User: The target is an Fe-S metabolism associated domain-containing protein.

Target sequence: MELRPTPTDFLSRHHSSSAPLAQLVNQVQQAPNWQEKYRALMLGGKALAPLSPEWQTEDARVRGCESAAWLYHHGEQGKHYFIAGSEARIVTGLIALLLGACSGKTSDELAAFDAAAYFSALGLEGQLSPSRTNGVYALANRIKELSREDTP

Starting minibinder: SEEARRELRRNIAVLSRMIAELGSEYRPELERILSRDDITDRQKFDALQDFYERAYEEKAREQQ

Here is the predicted structure of the unmutated complex.
């Protein structure tokens, strides 16, 4: 009955997404103005493999995100991997930026991750509506929570 | 702050241009949002972002 990604799903998606996600982060960082950063986010969800409808479950919903968003976590060999998506295109782009920074990281690296500093360095501070900002920070907090729960 | 208010108004103007560039059919709703005097500029910006995302998705589907 429960449908969730397998360990193979997490690892294969991490592998296939690593370069596109890094490319998106660089594109957002180098965009010369708010308009180009926003456009990159609207298109940037393509760096993530689509979230299968059967994985869009209530148990995976991220609380505190106004748009529906889902997050799955897998810990393996001291590293943390994530599968996520959203019904909103801009939120999916923000998720892609988060996974670019967080997927494949150790517990210590994720504990040190500062989402506000990350988005500020990308030039996104104050550039999105509160509903988008609150949602992405809820996602970032959930990433850190899940990485702490999987500590042996 | 004065700087934050100026930046917000600049971003509203940019977003309005982005909506207009999607197509003339979006101008009536764009102008309706911009003409409201019962909401703050932050609320206008939020509404315009929501509208732009819907319009963008509509246009993307038409081109497939």
């Amino acid at each position: 009955m429960e449908l969730r990604p397998t360990p193979t799903d997490f690892l294969s998606r991490h592998h296939s997404s690593s370069a596109p996600l890094a490319q998106l982060v660089n594109q957002v960082q180098q965009a010369p103005n708010w308009q180009e950063k926003y456009r990159a986010l609207m298109l940037g969800g393509k760096a993530l493999a689509p979230l299968s409808p059967e994985w869009q479950t209530e148990d995976a919903r991220v609380r505190g995100c106004e748009s529906a968003a889902w997050l799955y976590h897998h810990g393996e060999q001291g590293k943390h991997y994530f599968i996520a998506g959203s019904e909103a295109r801009i939120v999916t782009g923000l998720i892609a930026l988060l996974l670019g920074a967080c997927s494949g990281k150790t517990s210590d690296e994720l504990a040190a991750f500062d989402a506000a500093a990350y988005f500020s360095a990308l030039g996104l501070e104050g550039q999105l509506s509160p509903s988008r900002t609150n949602g992405v920070y809820a996602l970032a907090n959930r990433i850190k929570e899940l990485s702490r729960e999987d500590t042996p | 702050s004065e700087e934050a208010r100026r930046e917000l108004r600049r971003n509203i103007a940019v977003l309005s241009r982005m909506i207009a560039e999607l197509g003339s059919e979006y101008r009536p709703e764009l102008e309706r949002i911009l003409s409201r005097d019962d909401i703050t500029d932050r609320q206008k910006f939020d509404a315009l972002q929501d509208f732009y995302e819907r319009a963008y998705e509509e246009k993307a589907r038409e081109q497939q």

All structures and effects here come from computed models, not from measurements.

The first step pairs F45N with Q49N in the binder's third helix. F45 rests against the target's W34, Q127 and L128, while Q49 touches its Y38 and hydrogen-bonds to its S129. Does the pair help, hurt or make no difference?

Advisor: It is predicted to hurt badly, leaving no reliable binding pose. Losing an aromatic ring and shortening a hydrogen-bonding side chain could each be costly, but their effects cannot be separated here. The starting design remains the baseline.

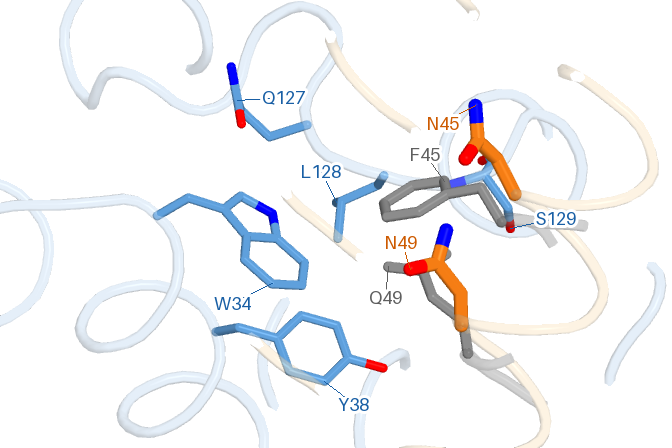
F45N and Q49N laid onto the earlier pose, with old side chains gray, new ones orange, and target W34, Y38, Q127, L128 and S129 blue. In every panel, a dashed line is a polar contact in that particular model; the description keeps to bonds found in a majority of the models.

User: Y52, on the same helix, lies against target Y38 and M42. Is Y52M likely to make the binder stickier?

Advisor: No, it is predicted to be less sticky, so Y52 stays. The variant cannot be placed with confidence. A flexible methionine may cover these target side chains less well than a flat ring.

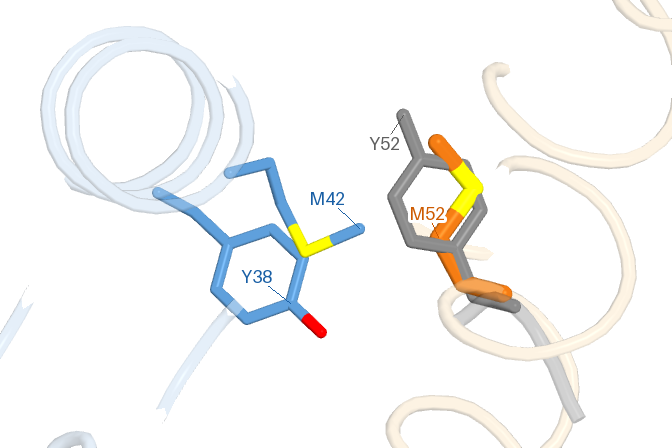
Y52M beside target Y38 and M42.

User: One turn along, binder Y56 contacts target M42 and R89. Does Y56H leave binding intact?

Advisor: No, it impairs predicted binding and is dropped. Its contacts are uncertain, but the smaller, more polar histidine probably offers less surface to the target's methionine and the long arm of its arginine.

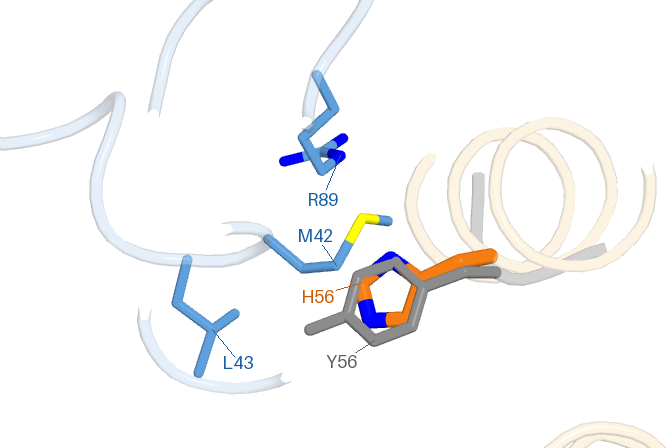
Y56H with target M42, L43 and R89.

User: In the binder's first helix, M18 reaches target W34, Q35 and Y38. How does M18I rate?

Advisor: It hurts in the prediction, and M18 is kept. No dependable pose emerges. Isoleucine branches near the backbone and may lack the reach and flexibility to fit against those aromatic rings.

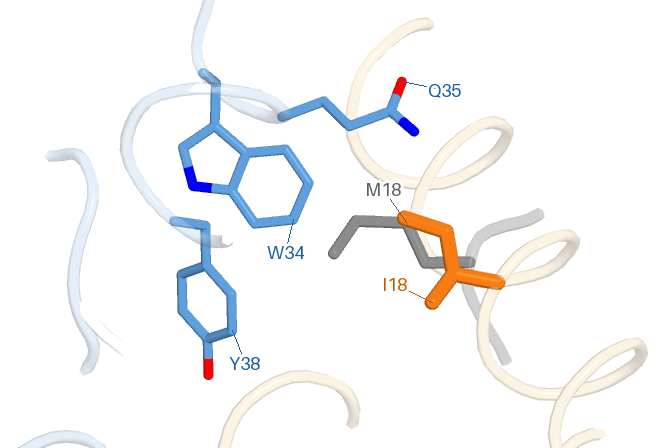
M18I near target W34, Q35 and Y38.

User: Binder D50, in the third helix, forms a salt bridge with target R132. Is D50N likely to tighten binding?

Advisor: No, predicted binding is about the same, and the baseline keeps D50. The neutral asparagine only grazes target S131 and R132, which suggests that this salt bridge adds little.

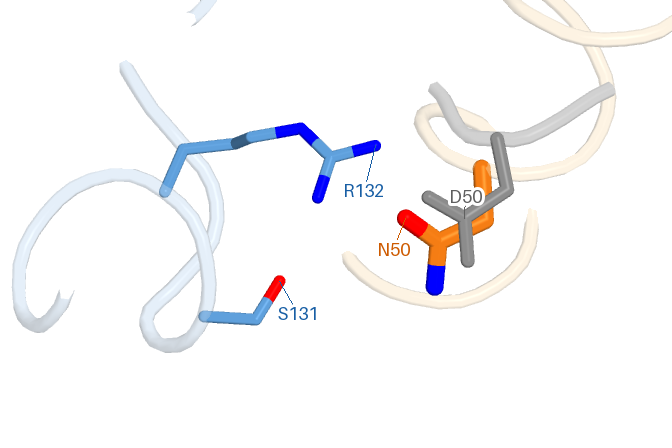
D50N alongside target S131 and R132.

User: Back at binder F45, which sits against target W34, Q127 and L128, does F45W preserve binding?

Advisor: No, modelled binding weakens, so the substitution is not adopted. The binder's placement becomes doubtful. The larger ring may be hard to accommodate among its present neighbours.

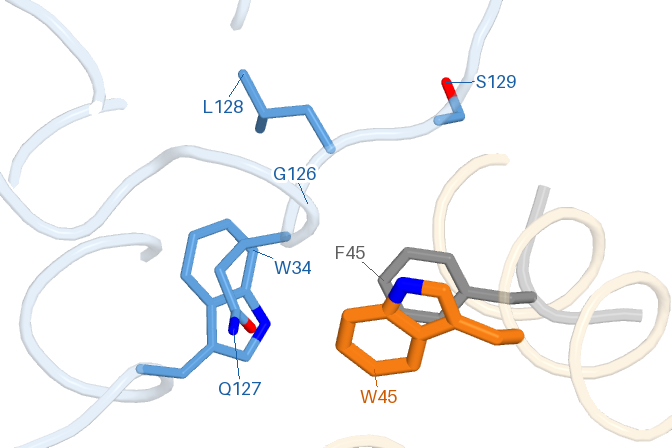
F45W with target W34 and G126 through S129.

User: The next step combines D46I and Q49R in the third helix. D46 touches target S129, and Q49 hydrogen-bonds to that serine while leaning on target Y38. Helpful, harmful or neutral?

Advisor: Very harmful, by the prediction, and neither is kept. There is no trustworthy pose to inspect. Arginine may be too long for glutamine's hydrogen bonds, and a more positive binder surface may suit target R132 poorly, but either substitution could be responsible.

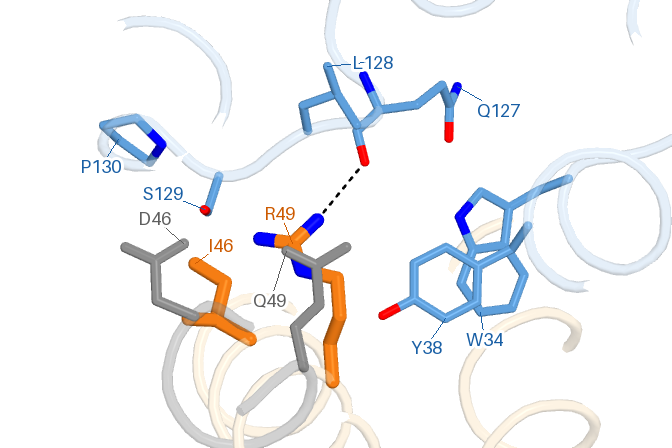
D46I and Q49R among target W34, Y38 and Q127 through P130.

User: L15 in the binder's first helix and F45 in its third both touch target W34, with F45 also meeting target Q127 and L128. Are L15Y and F45V together likely to make it stickier?

Advisor: No, it is predicted to be far less sticky, and the baseline stands. The complex has no clear arrangement. Tyrosine may crowd the target's tryptophan while valine leaves a gap, though neither effect is isolated.

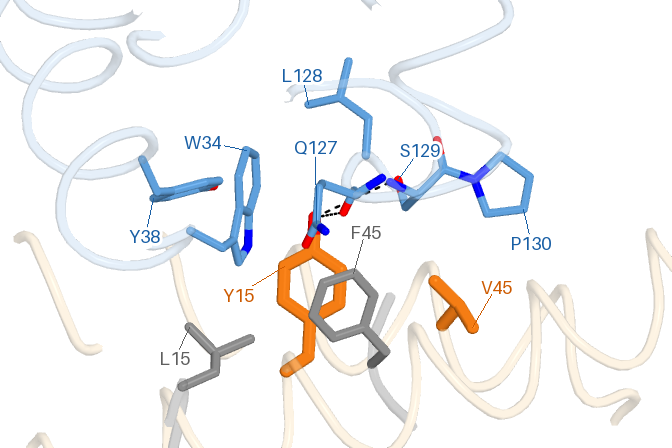
L15Y and F45V with target W34, Y38 and Q127 through P130.

User: Binder E7, in the first helix, hydrogen-bonds to target Q127, and E57, in the third, forms a salt bridge with target R89. Does binding survive E7L with E57Q?

Advisor: It is predicted to suffer, so the pair is set aside. The pose is too uncertain to read. Leucine's side chain cannot hydrogen-bond and glutamine has no charge, so either loss might matter.

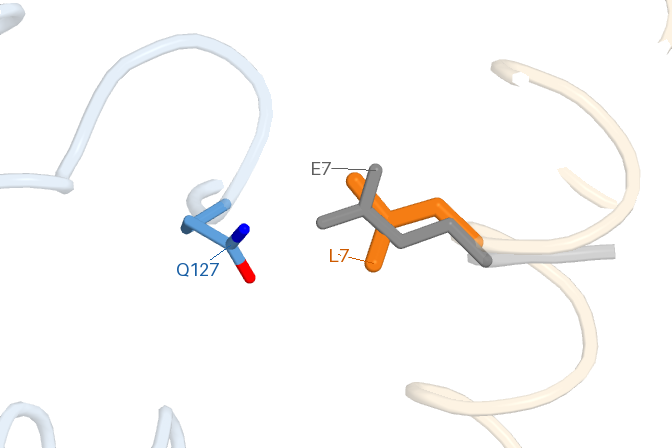
E7L next to target Q127.

User: How does E57Q rate alone, giving up the salt bridge to target R89?

Advisor: Neutral in the prediction, so E57 stays. Q57 hardly reaches target R89. Binder Q49 gains a backbone hydrogen bond with target Y38, while target Q127 loses its hydrogen bond with binder N11 and its packing with binder F45. The salt bridge seems dispensable, which points to E7L, alone or in combination, as the trouble in the previous step.

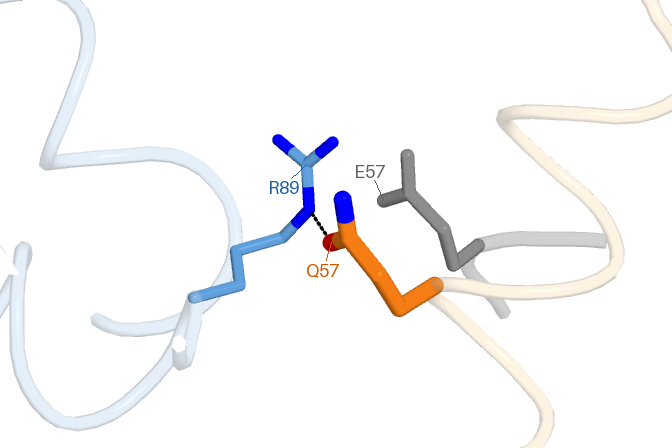
E57Q next to target R89.

User: Binder L15 rests on target W34. Is L15V likely to give a stickier binder?

Advisor: Yes, predicted to be far stickier, and this becomes the baseline. V15 still touches W34. Binder Q49 gains a hydrogen bond to that tryptophan, and binder D50 gains hydrogen bonds to target S129 and S131. Target Q127 loses its hydrogen bonds to binder E7 and N11 and its contact with binder F45.

The shorter side chain may let the helices settle differently around W34. The E7 hydrogen bond appears unnecessary here, so its loss may not explain the result with E7L.

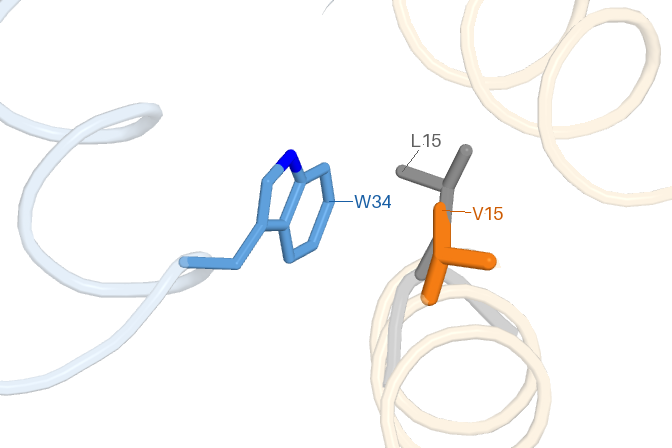
L15V beside target W34.

User: Binder F45 now touches only target W34, and D46 meets target S129 and P130. Do F45W and D46F together leave binding intact?

Advisor: Yes, and they improve it in the prediction, so both join V15 in the baseline. W45 spans target W34 and Q127, while F46 covers target L128, S129 and P130. Binder M18 and Q49 gain packing against target Y38. Q49 trades its hydrogen bond to target W34 for one to the S129 backbone, and binder D50 loses its bond to target S131.

The large rings plausibly bury more of the target's loop. Since F45W alone hurts the starting design, its value may depend on V15 or F46, and neither new substitution earns the credit by itself.

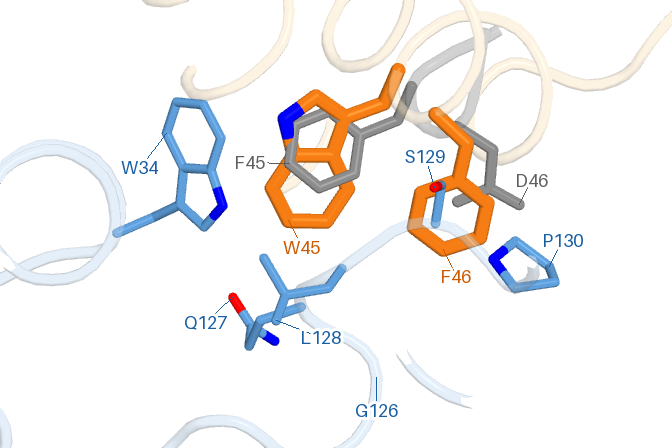
F45W and D46F with target W34 and G126 through P130.

User: In the binder's first helix, N11 touches target W34, and V14 touches target W34 and Q35. Does N11Y with V14L help, hurt or change nothing?

Advisor: It hurts predicted binding greatly, and both are discarded. The binder takes a different pose, with Y11 on target Y38 and L14 on target Q35 and Y38. Neither position now packs against W34, suggesting that there is too little room beside it for the combined bulk.

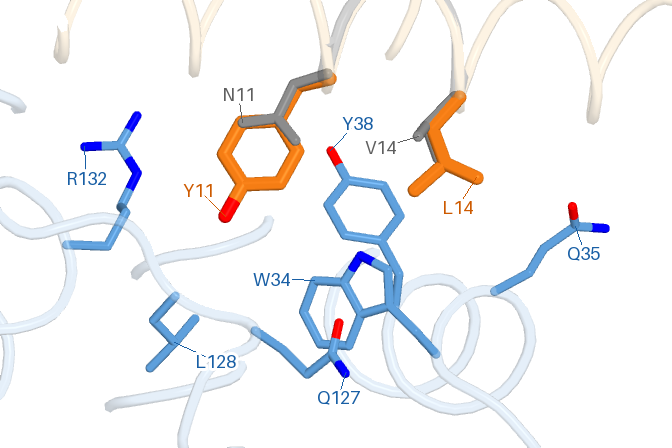
N11Y and V14L near target W34, Q35 and Y38, with the old binder laid onto the new pose.

User: E53, in the binder's third helix, lies against target I90 and R132 and forms a salt bridge with the latter. Is E53V likely to strengthen the grip?

Advisor: No, the computed grip is weaker, and E53 remains. The pose changes, with V53 meeting target M42, L43 and R89. Glutamate's length and charge probably help orient the helix, which a short hydrophobic side chain may fail to do.

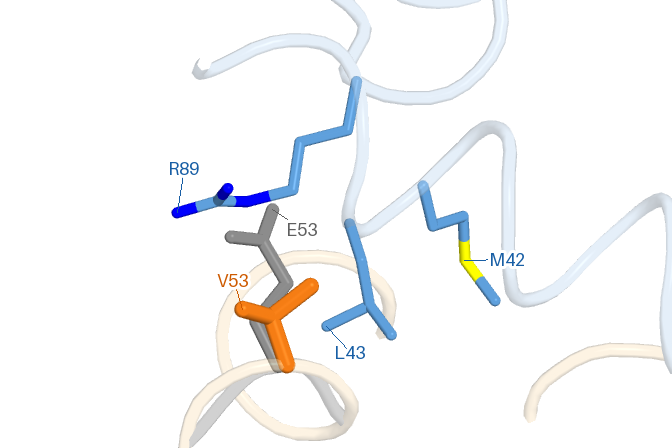
E53V with target M42, L43 and R89, the old binder laid onto the new pose.

User: Does V14A, at the binder position touching target W34 and Q35, leave binding intact?

Advisor: Yes, and predicted binding improves, so A14 enters the baseline. Alanine keeps the contact with Q35 and gives up the one with W34. The contacts alone do not explain the gain, though relief of crowding would fit both L15V and the step containing V14L.

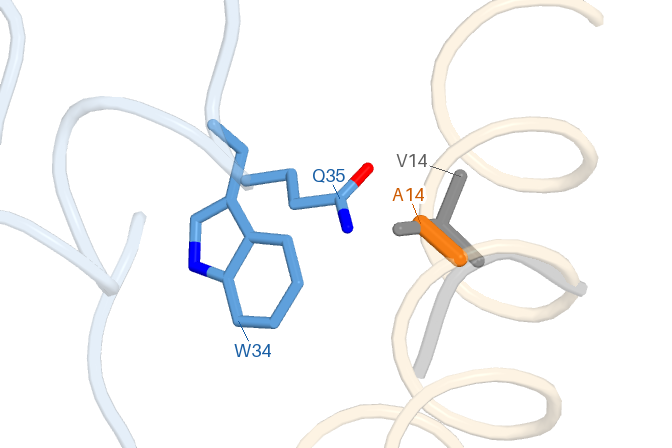
V14A beside target W34 and Q35.

User: Binder W45 lies against target W34 and Q127. How does W45M rate?

Advisor: It is predicted to hurt severely, so W45 is retained. Methionine still meets W34 but loses Q127. In this baseline, a broad, rigid ring seems important for bridging the target's helix and loop.

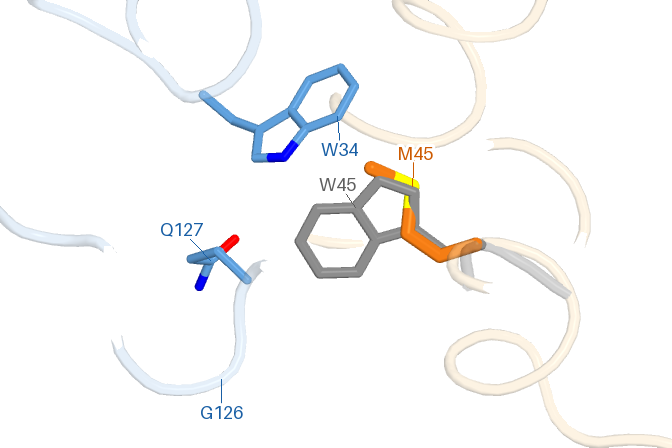
W45M with target W34, G126 and Q127.

User: Binder Q49 now nestles against target W34 and Y38 and hydrogen-bonds to the backbone of target Q127 and S129. Is Q49E likely to make the binder stickier?

Advisor: No, it is expected to be far less sticky, and Q49 stays. No convincing pose is found. Glutamate has nearly the same shape, but its side chain cannot donate hydrogen bonds, and burying its charge beside aromatic rings and backbone carbonyls is probably costly.

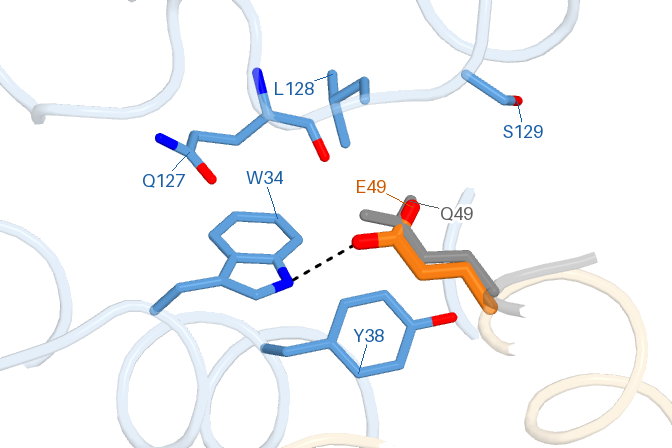
Q49E among target W34, Y38, Q127, L128 and S129.

User: Binder F46 covers target L128, S129 and P130, while E57 touches target R89 and forms a salt bridge with it. Does binding hold up under F46M with E57R?

Advisor: No, predicted binding falls sharply, and the baseline is unchanged. M46 touches the same residues, whereas R57 leaves R89 and only brushes target E87 and A88. Binder Q49 gains contact with target L128, and binder D50 a hydrogen bond to target S131.

Repulsion from R89 could explain why reversing the charge would cost more than neutralising it with E57Q. Methionine may also cover the loop less well than a ring, so the cause is unresolved.

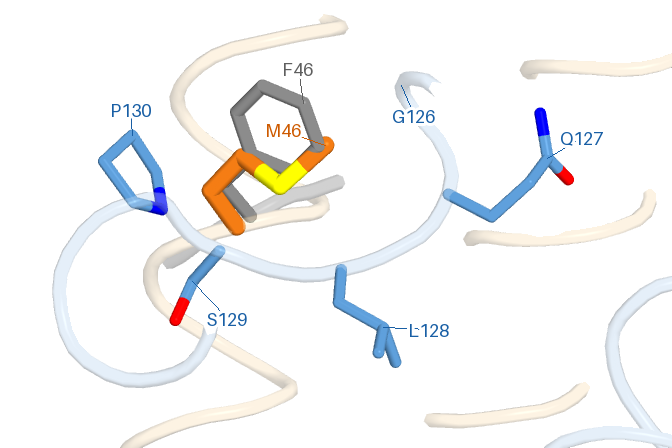
F46M against target G126 through P130.

User: Which design is best overall, and what does this target want from a binder?

Advisor: The best carries V14A, L15V, F45W and D46F. It is predicted to bind far better than the starting design, with a confidently modelled interface.

Its sequence: SEEARRELRRNIAAVSRMIAELGSEYRPELERILSRDDITDRQKWFALQDFYERAYEEKAREQQ

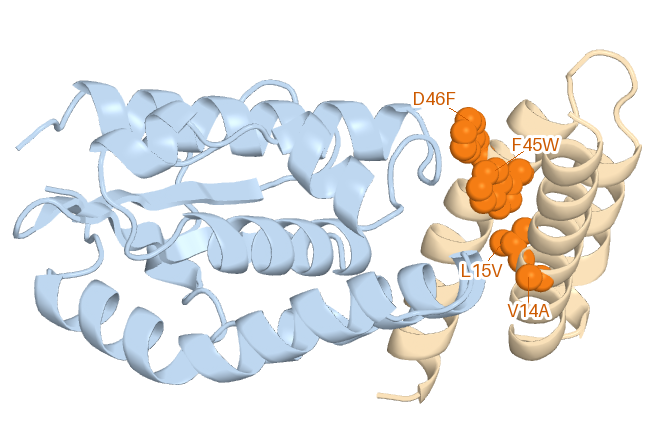
The whole final complex, with the target pale blue, the binder pale orange and the side chains that differ from the start as orange spheres.

Around target W34, Q35 and Y38, the predictions favor a first helix with compact side chains at binder A14 and V15 and a long, flexible one at M18. Along the target's stretch from Q127 to P130, they favor the binder's aromatic pair W45 and F46, with tryptophan faring well only in the company of V15 and F46. Binder Q49 supplies a neutral amide that reaches the target's backbone, and every variant replacing it fares far worse, though only Q49E isolates the position.

Farther along the binder, the predictions favor tyrosines at Y52 and Y56, against target Y38 and M42 respectively, and an acid at E53, facing target R132. The charges of binder D50 and E57 each appear dispensable in the starting design.

The predictions argue against added bulk on the first helix beside target W34, a non-aromatic residue at binder position 45, a charge at binder position 49 and, less certainly, a positive charge facing target R89.